Mutants of a minibinder against a fungal cupin

The target is the Cupin 2 conserved barrel domain-containing protein from fungi.

Target sequence: MARREKEEEVRSWGFSHVFTWADGPNAYYSPHTHNGLTTHLILKGQLTIMYPGDDAPEKETFGVGSRIDVDAGRVHEVWIGDGGCTYVIGEK

Starting binder sequence: MEKVYEYPNGTLTVRDVEIYGEPILYLFYLAKDENGKWVLKRIILYPDIDYTPEEILEKVKSQ

Predicted starting complex, target first:
């Protein structure tokens, strides 16, 4: 199953807490942080992320195959695409 | 199905999902930490496992 292979890939990057997460269309995550470095490997759909703590924040949209790393404590805001988004999460 | 529980410092959302034919229970807890920063913690629970309240709390605290 492709999920298990992608989870093993994320573990090979050095993340010990790895799981697959799926959001429905247009799900929204208000500005937040994580306590540790977190990675996201997109398996299906799209997600858009912005870092409102940056000087000139800009939205970036990522699709299948993208890896998105968010540093511990970095504030970010997320919008899930119209078709939802499935991604593997790795947490340190 | 989605349920949202509100607390003074945050919210806990519990959501049933199906990923590649597998039923999964998603928990995500959004709350302010000691420094006023919003921290999101995400936990996956499997519906066929009987978790004690202590096991769930420990999963949340370890994020």

All structures and changes in binding described here are computed predictions, not laboratory measurements.

What happens when binder Ile44, in strand 4, is mutated to Ser?

Prediction: The mutation is expected to hurt. Ile44 rests against the target's Phe19 and Trp21, whereas the Ser mutant cannot be placed reliably on the target. A small, polar side chain probably covers these aromatic rings poorly.

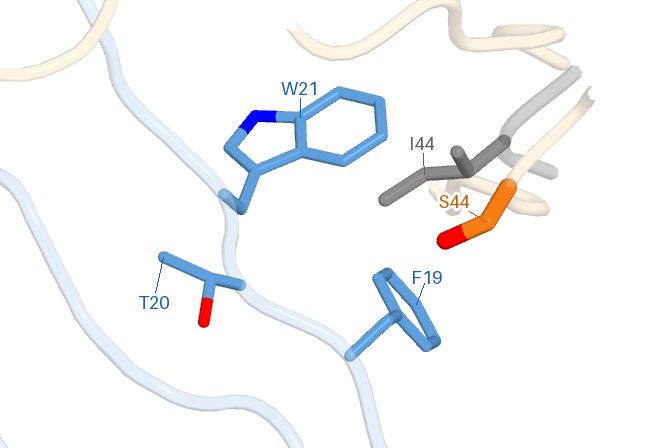
Ile44 to Ser, overlaid on the earlier design's pose, with the old side chain in gray, the new one in orange, and target Phe19, Thr20 and Trp21 in blue. Dashes in these pictures mark polar contacts in a single prediction; the text follows the consensus of the predictions, so the two can differ.

How does the binder fare with Leu40 to Val, on the same strand?

Prediction: Predicted binding is weaker. Leu40 nestles among target Tyr29, His32 and His34, while its backbone hydrogen bonds to target Thr33 and His34. With Val, the binder's placement becomes uncertain. Val is still hydrophobic, but may be too short to reach the surrounding rings.

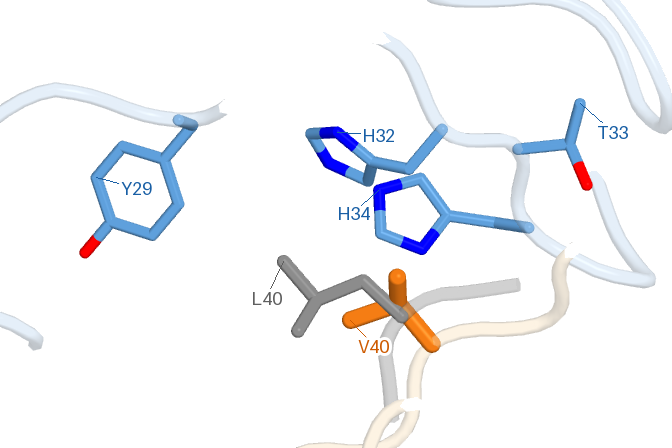
Leu40 to Val, with target Tyr29, His32, Thr33 and His34.

What does Tyr26 to Glu do in the binder's strand 3?

Prediction: It is predicted to be damaging. Tyr26 lies against target Trp21 and Ala22 and hydrogen bonds to the backbone of target Thr20 and Ala22. The mutant yields no dependable model of the complex. A negative charge may be costly to bury here, close to the target's Asp23.

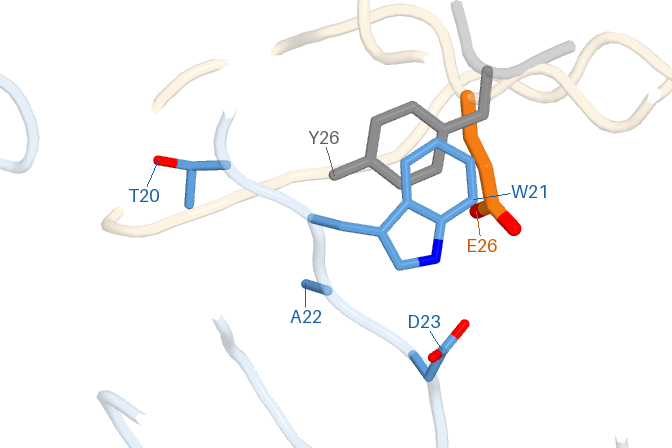
Tyr26 to Glu, with target Thr20, Trp21, Ala22 and Asp23.

What is the effect of Trp38 to Thr in the binder's strand 4?

Prediction: The mutation is predicted to be tolerated, but brings no gain and is not kept. Like Trp, Thr contacts target His32 and hydrogen bonds through its backbone to target Thr33. Elsewhere, binder Arg42 picks up contact with target Tyr29. The backbone at position 38 seems to matter more than the large ring.

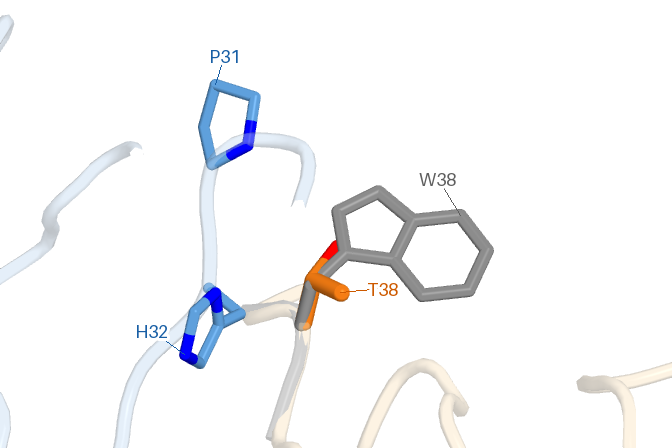
Trp38 to Thr, beside target Pro31 and His32.

And if binder Trp38 changes to Leu?

Prediction: Predicted binding is about the same, so Trp38 stays. Leu preserves both the contact with target His32 and the backbone hydrogen bonding to target Thr33. This fits a position that pairs with the target through main-chain atoms, which Trp, Thr and Leu all share.

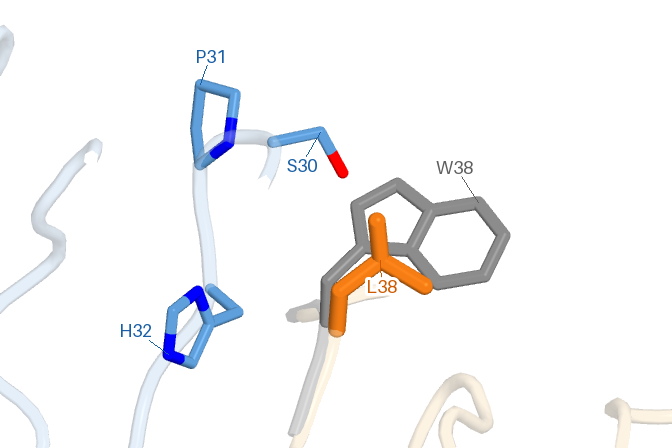
Trp38 to Leu, beside target Ser30, Pro31 and His32.

What about the binder's neighboring position, with Lys37 to Asn?

Prediction: This mutation is expected to be neutral and is not carried forward. Lys37 only grazes target Thr33 and Gly73, and Asn grazes Thr33 alone. Binder Ile19 also loses contact with target Thr20, at no evident cost. Position 37 is probably too peripheral for this swap to matter.

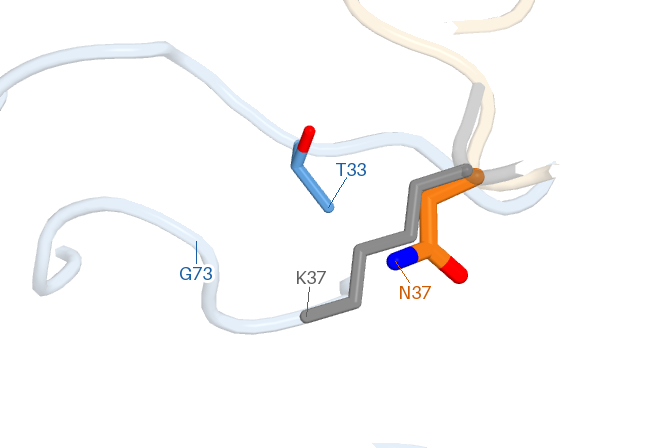
Lys37 to Asn, near target Thr33 and Gly73.

How does Ile19 to Asn, in strand 2, affect the binder?

Prediction: The computed effect is damaging. Ile19 spreads across target Thr20, Trp21 and Ala22, and with Asn no trustworthy bound arrangement emerges. The likely reason is that a polar amide cannot replace the hydrophobic cover Ile gives this stretch.

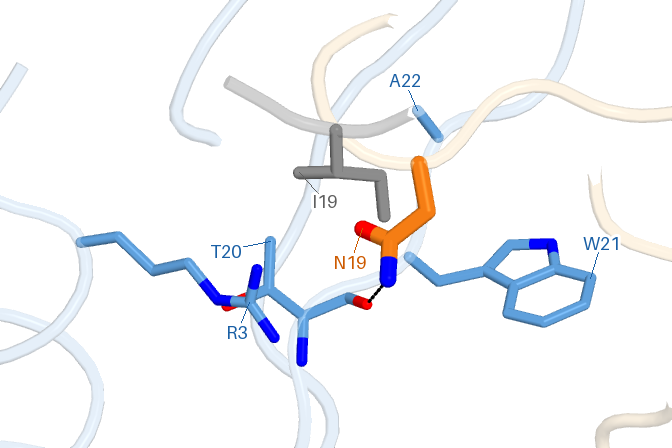
Ile19 to Asn, with target Arg3, Thr20, Trp21 and Ala22.

What follows from Glu22 to Phe in the binder's strand 3?

Prediction: Weaker binding is predicted. Glu22 forms a salt bridge with Arg3, which sits in a target helix. Phe has no charge to offer that arginine, which may explain the result, although the mutant's position on the target is too uncertain to tell.

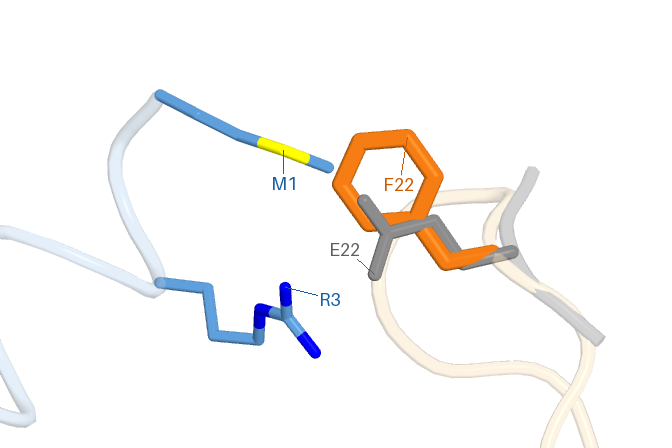
Glu22 to Phe, overlaid on the earlier design's pose, with target Met1 and Arg3.

What if binder Leu40 changes to Asn?

Prediction: This is expected to hurt. Leu's packing among target Tyr29, His32 and His34 gives way to a poorly defined complex. Asn is close to Leu in size but polar, while Val was nonpolar but shorter. Together they suggest that the site needs both reach and hydrophobicity.

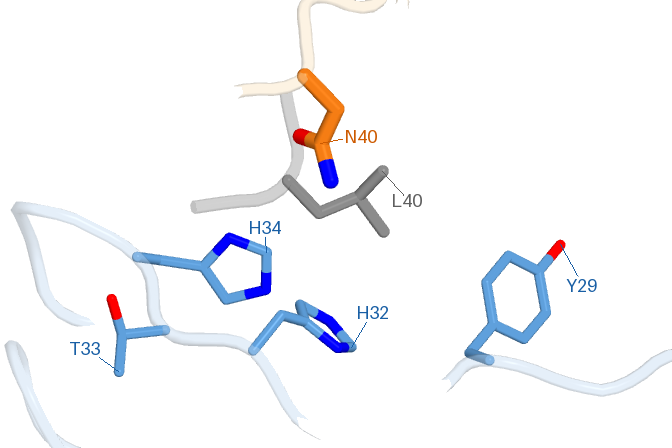
Leu40 to Asn, with target Tyr29, His32, Thr33 and His34.

How does the binder respond to Glu22 to Gln?

Prediction: Its predicted binding is weaker. Gln has nearly the shape of Glu but cannot form the salt bridge with target Arg3, and the mutant has no reliable placement. Since both Phe and Gln fall short, the negative charge appears to be what counts.

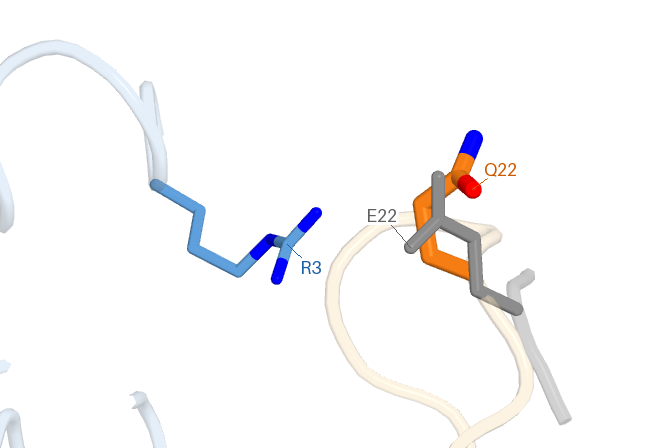
Glu22 to Gln, next to target Arg3.

What does Arg42 to Leu do in the binder's strand 4?

Prediction: The mutation is predicted to be damaging. Arg42 stretches along target Phe19, Trp21 and Ile89, while the Leu mutant's contacts cannot be established. Arginine's long chain and flat, positive end suit aromatic surfaces, and Leu may lack the reach or the charge.

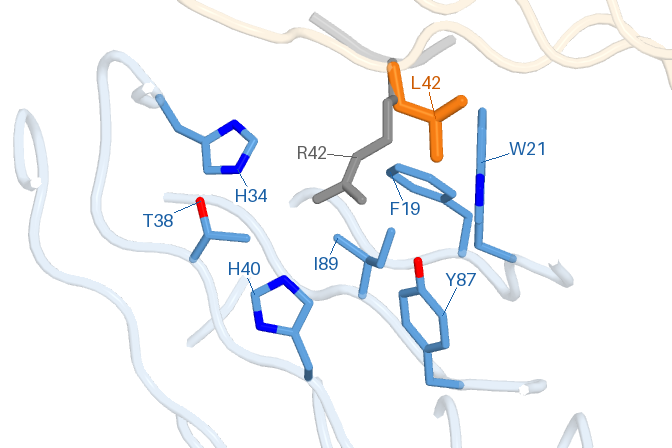
Arg42 to Leu, overlaid on the earlier design's pose, with target residues including Phe19, Trp21, Tyr87 and Ile89.

And with binder Arg42 changed to Ile?

Prediction: Binding is expected to weaken. Where Arg met target Phe19, Trp21 and Ile89, Ile leaves the bound arrangement in doubt. Ile generally suits strands, so this result and the Leu result suggest that hydrophobicity alone is insufficient here. The starting sequence remains the best design so far.

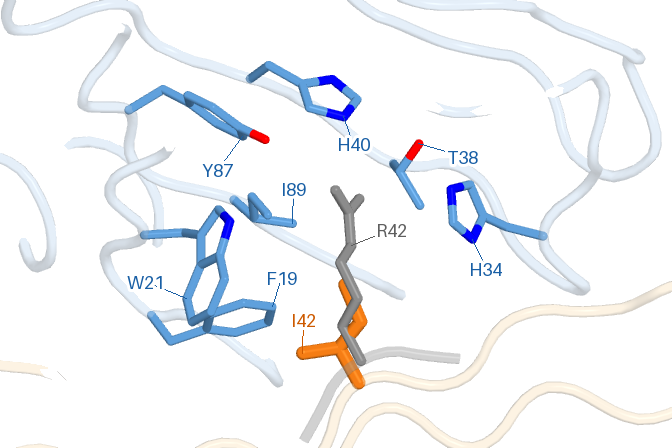
Arg42 to Ile, with target residues including Phe19, Trp21, Tyr87 and Ile89.

What is the effect of Tyr26 to Gln in the binder's strand 3?

Prediction: It is predicted to be highly advantageous, and this mutant becomes the best design so far. Gln keeps the packing against target Trp21 and the hydrogen bond to the backbone of target Ala22. It gives up Tyr's bond to target Thr20 and its packing against Ala22, while binder Arg42 gains a hydrogen bond to target His34. The slimmer side chain may let the binder settle more favorably. Similarly sized Glu was predicted to hurt, so being neutral and able to donate a hydrogen bond probably matters too.

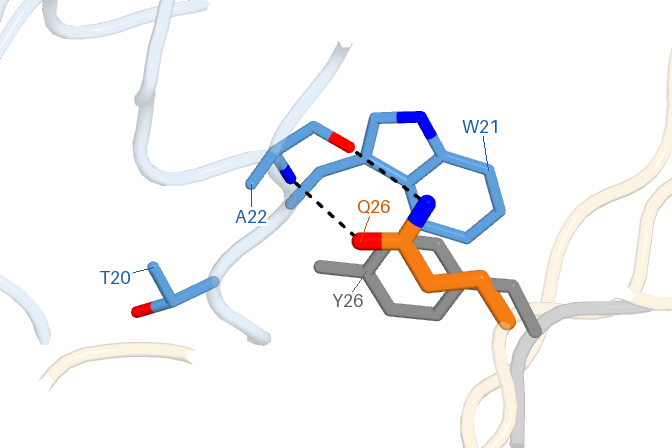
Tyr26 to Gln, with target Thr20, Trp21 and Ala22.

With Gln26 in place, how does the binder fare with the adjacent Leu27 to Val?

Prediction: The mutation is expected to help and is carried forward. Both Leu and Val make only glancing contact with target Trp21, so the contacts do not explain the gain. One possibility is that Val, which favors strands, steadies strand 3.

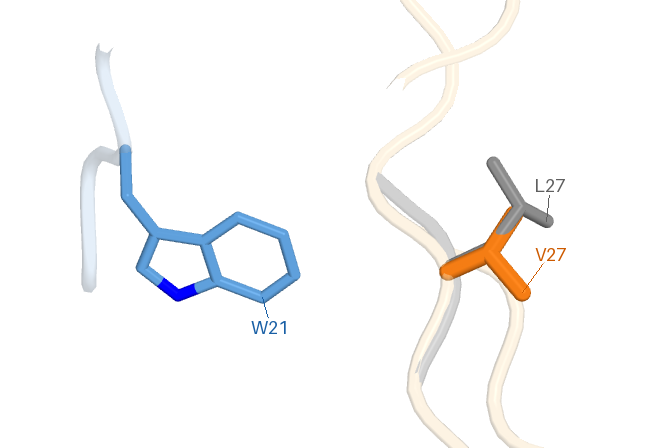
Leu27 to Val, near target Trp21.

What happens when a binder carrying Gln26 and Val27 also takes Phe28 to Lys?

Prediction: Predicted binding is stronger, making this the best design so far. Phe28, in strand 3, lies against target Trp21 and Tyr29, and Lys keeps those partners, perhaps adding an attraction between its positive charge and their rings. Other contacts shift as well. Binder Arg15 trades its salt bridge with target Asp23 and its hydrogen bond to target Tyr29 for a bond to the backbone of target Ala22. Binder Arg42 moves its hydrogen bond from target His34 to target Tyr87. The gain could come from Lys itself or from this rearrangement.

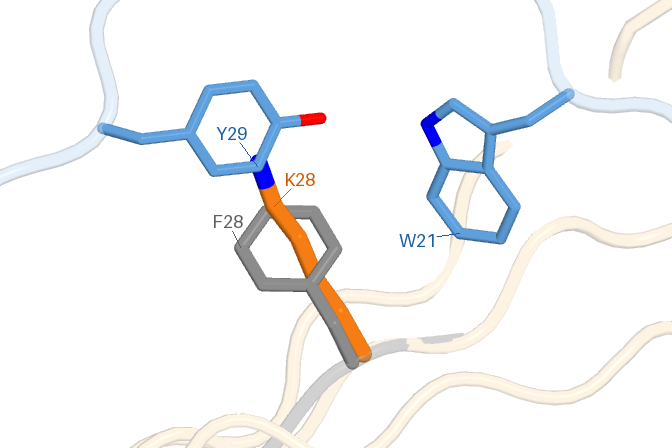
Phe28 to Lys, with target Trp21 and Tyr29.

What does Ile43 to Tyr do in strand 4 of this binder?

Prediction: It is expected to hurt, so Ile43 stays. Either side chain only brushes target His17 and Trp21, but in the mutant, binder Gln63 loses its hydrogen bond and packing with His17. The bulkier ring may act indirectly by displacing the binder's C-terminal end.

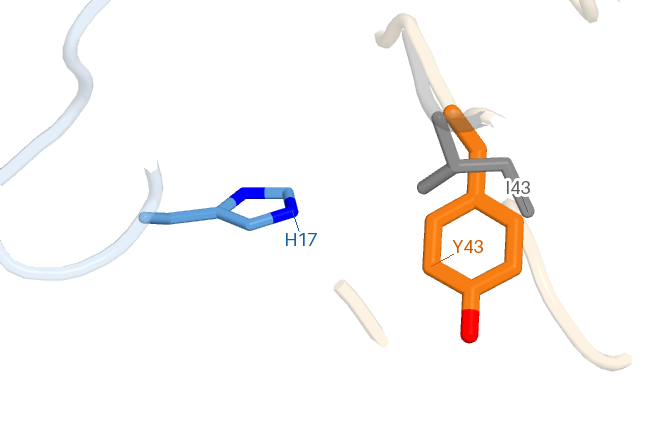
Ile43 to Tyr, near target His17.

How does Lys41 to Arg, also in strand 4, affect the binder?

Prediction: The swap is predicted to be tolerated, without benefit, and is not kept. Both residues are long and positive and just skim target Asn35, so the interface probably senses little difference.

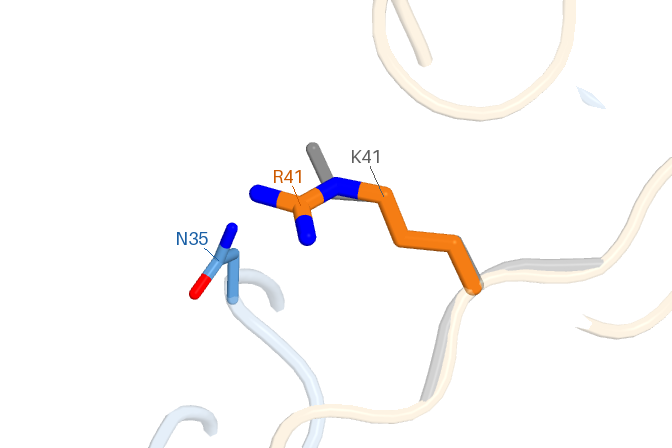
Lys41 to Arg, near target Asn35.

The best design overall combines Tyr26 to Gln, Leu27 to Val and Phe28 to Lys. Its predicted binding is far stronger than that of the starting design, and its interface is modelled with confidence.

Final binder sequence: MEKVYEYPNGTLTVRDVEIYGEPILQVKYLAKDENGKWVLKRIILYPDIDYTPEEILEKVKSQ

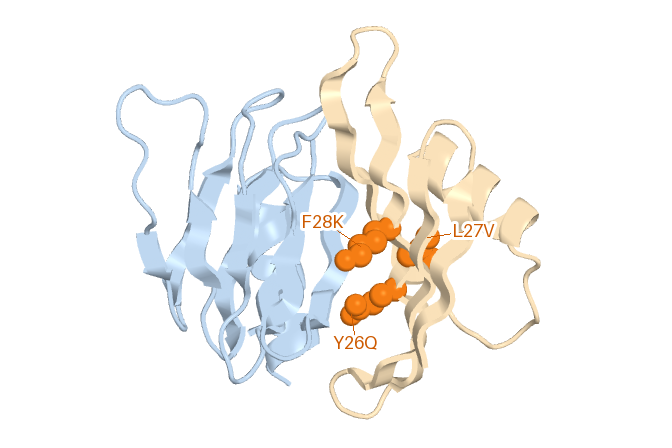
The whole final complex, with the target in pale blue, the binder in pale orange, and the changed side chains Gln26, Val27 and Lys28 as orange spheres.

The predictions favor a binder that covers the target's aromatic surface around Phe19 and Trp21 and pairs its backbone with the target loop at Thr33. On the binder, they favor hydrophobic Ile at 19 and 44, the reach of Leu at 40, a long, positive Arg at 42, and a negative charge at 22 facing target Arg3. Along binder strand 3, they prefer a neutral amide at 26, Val at 27, and Lys at 28 against target Trp21 and Tyr29.

Binder positions 37, 38 and 41 accept the substitutions tried. The predictions argue against small polar residues at binder positions 19, 40 and 44, shortening Leu40, removing the charge at 22, adding a negative charge at 26, replacing Arg42 with a purely aliphatic side chain, and putting a bulky Tyr at 43.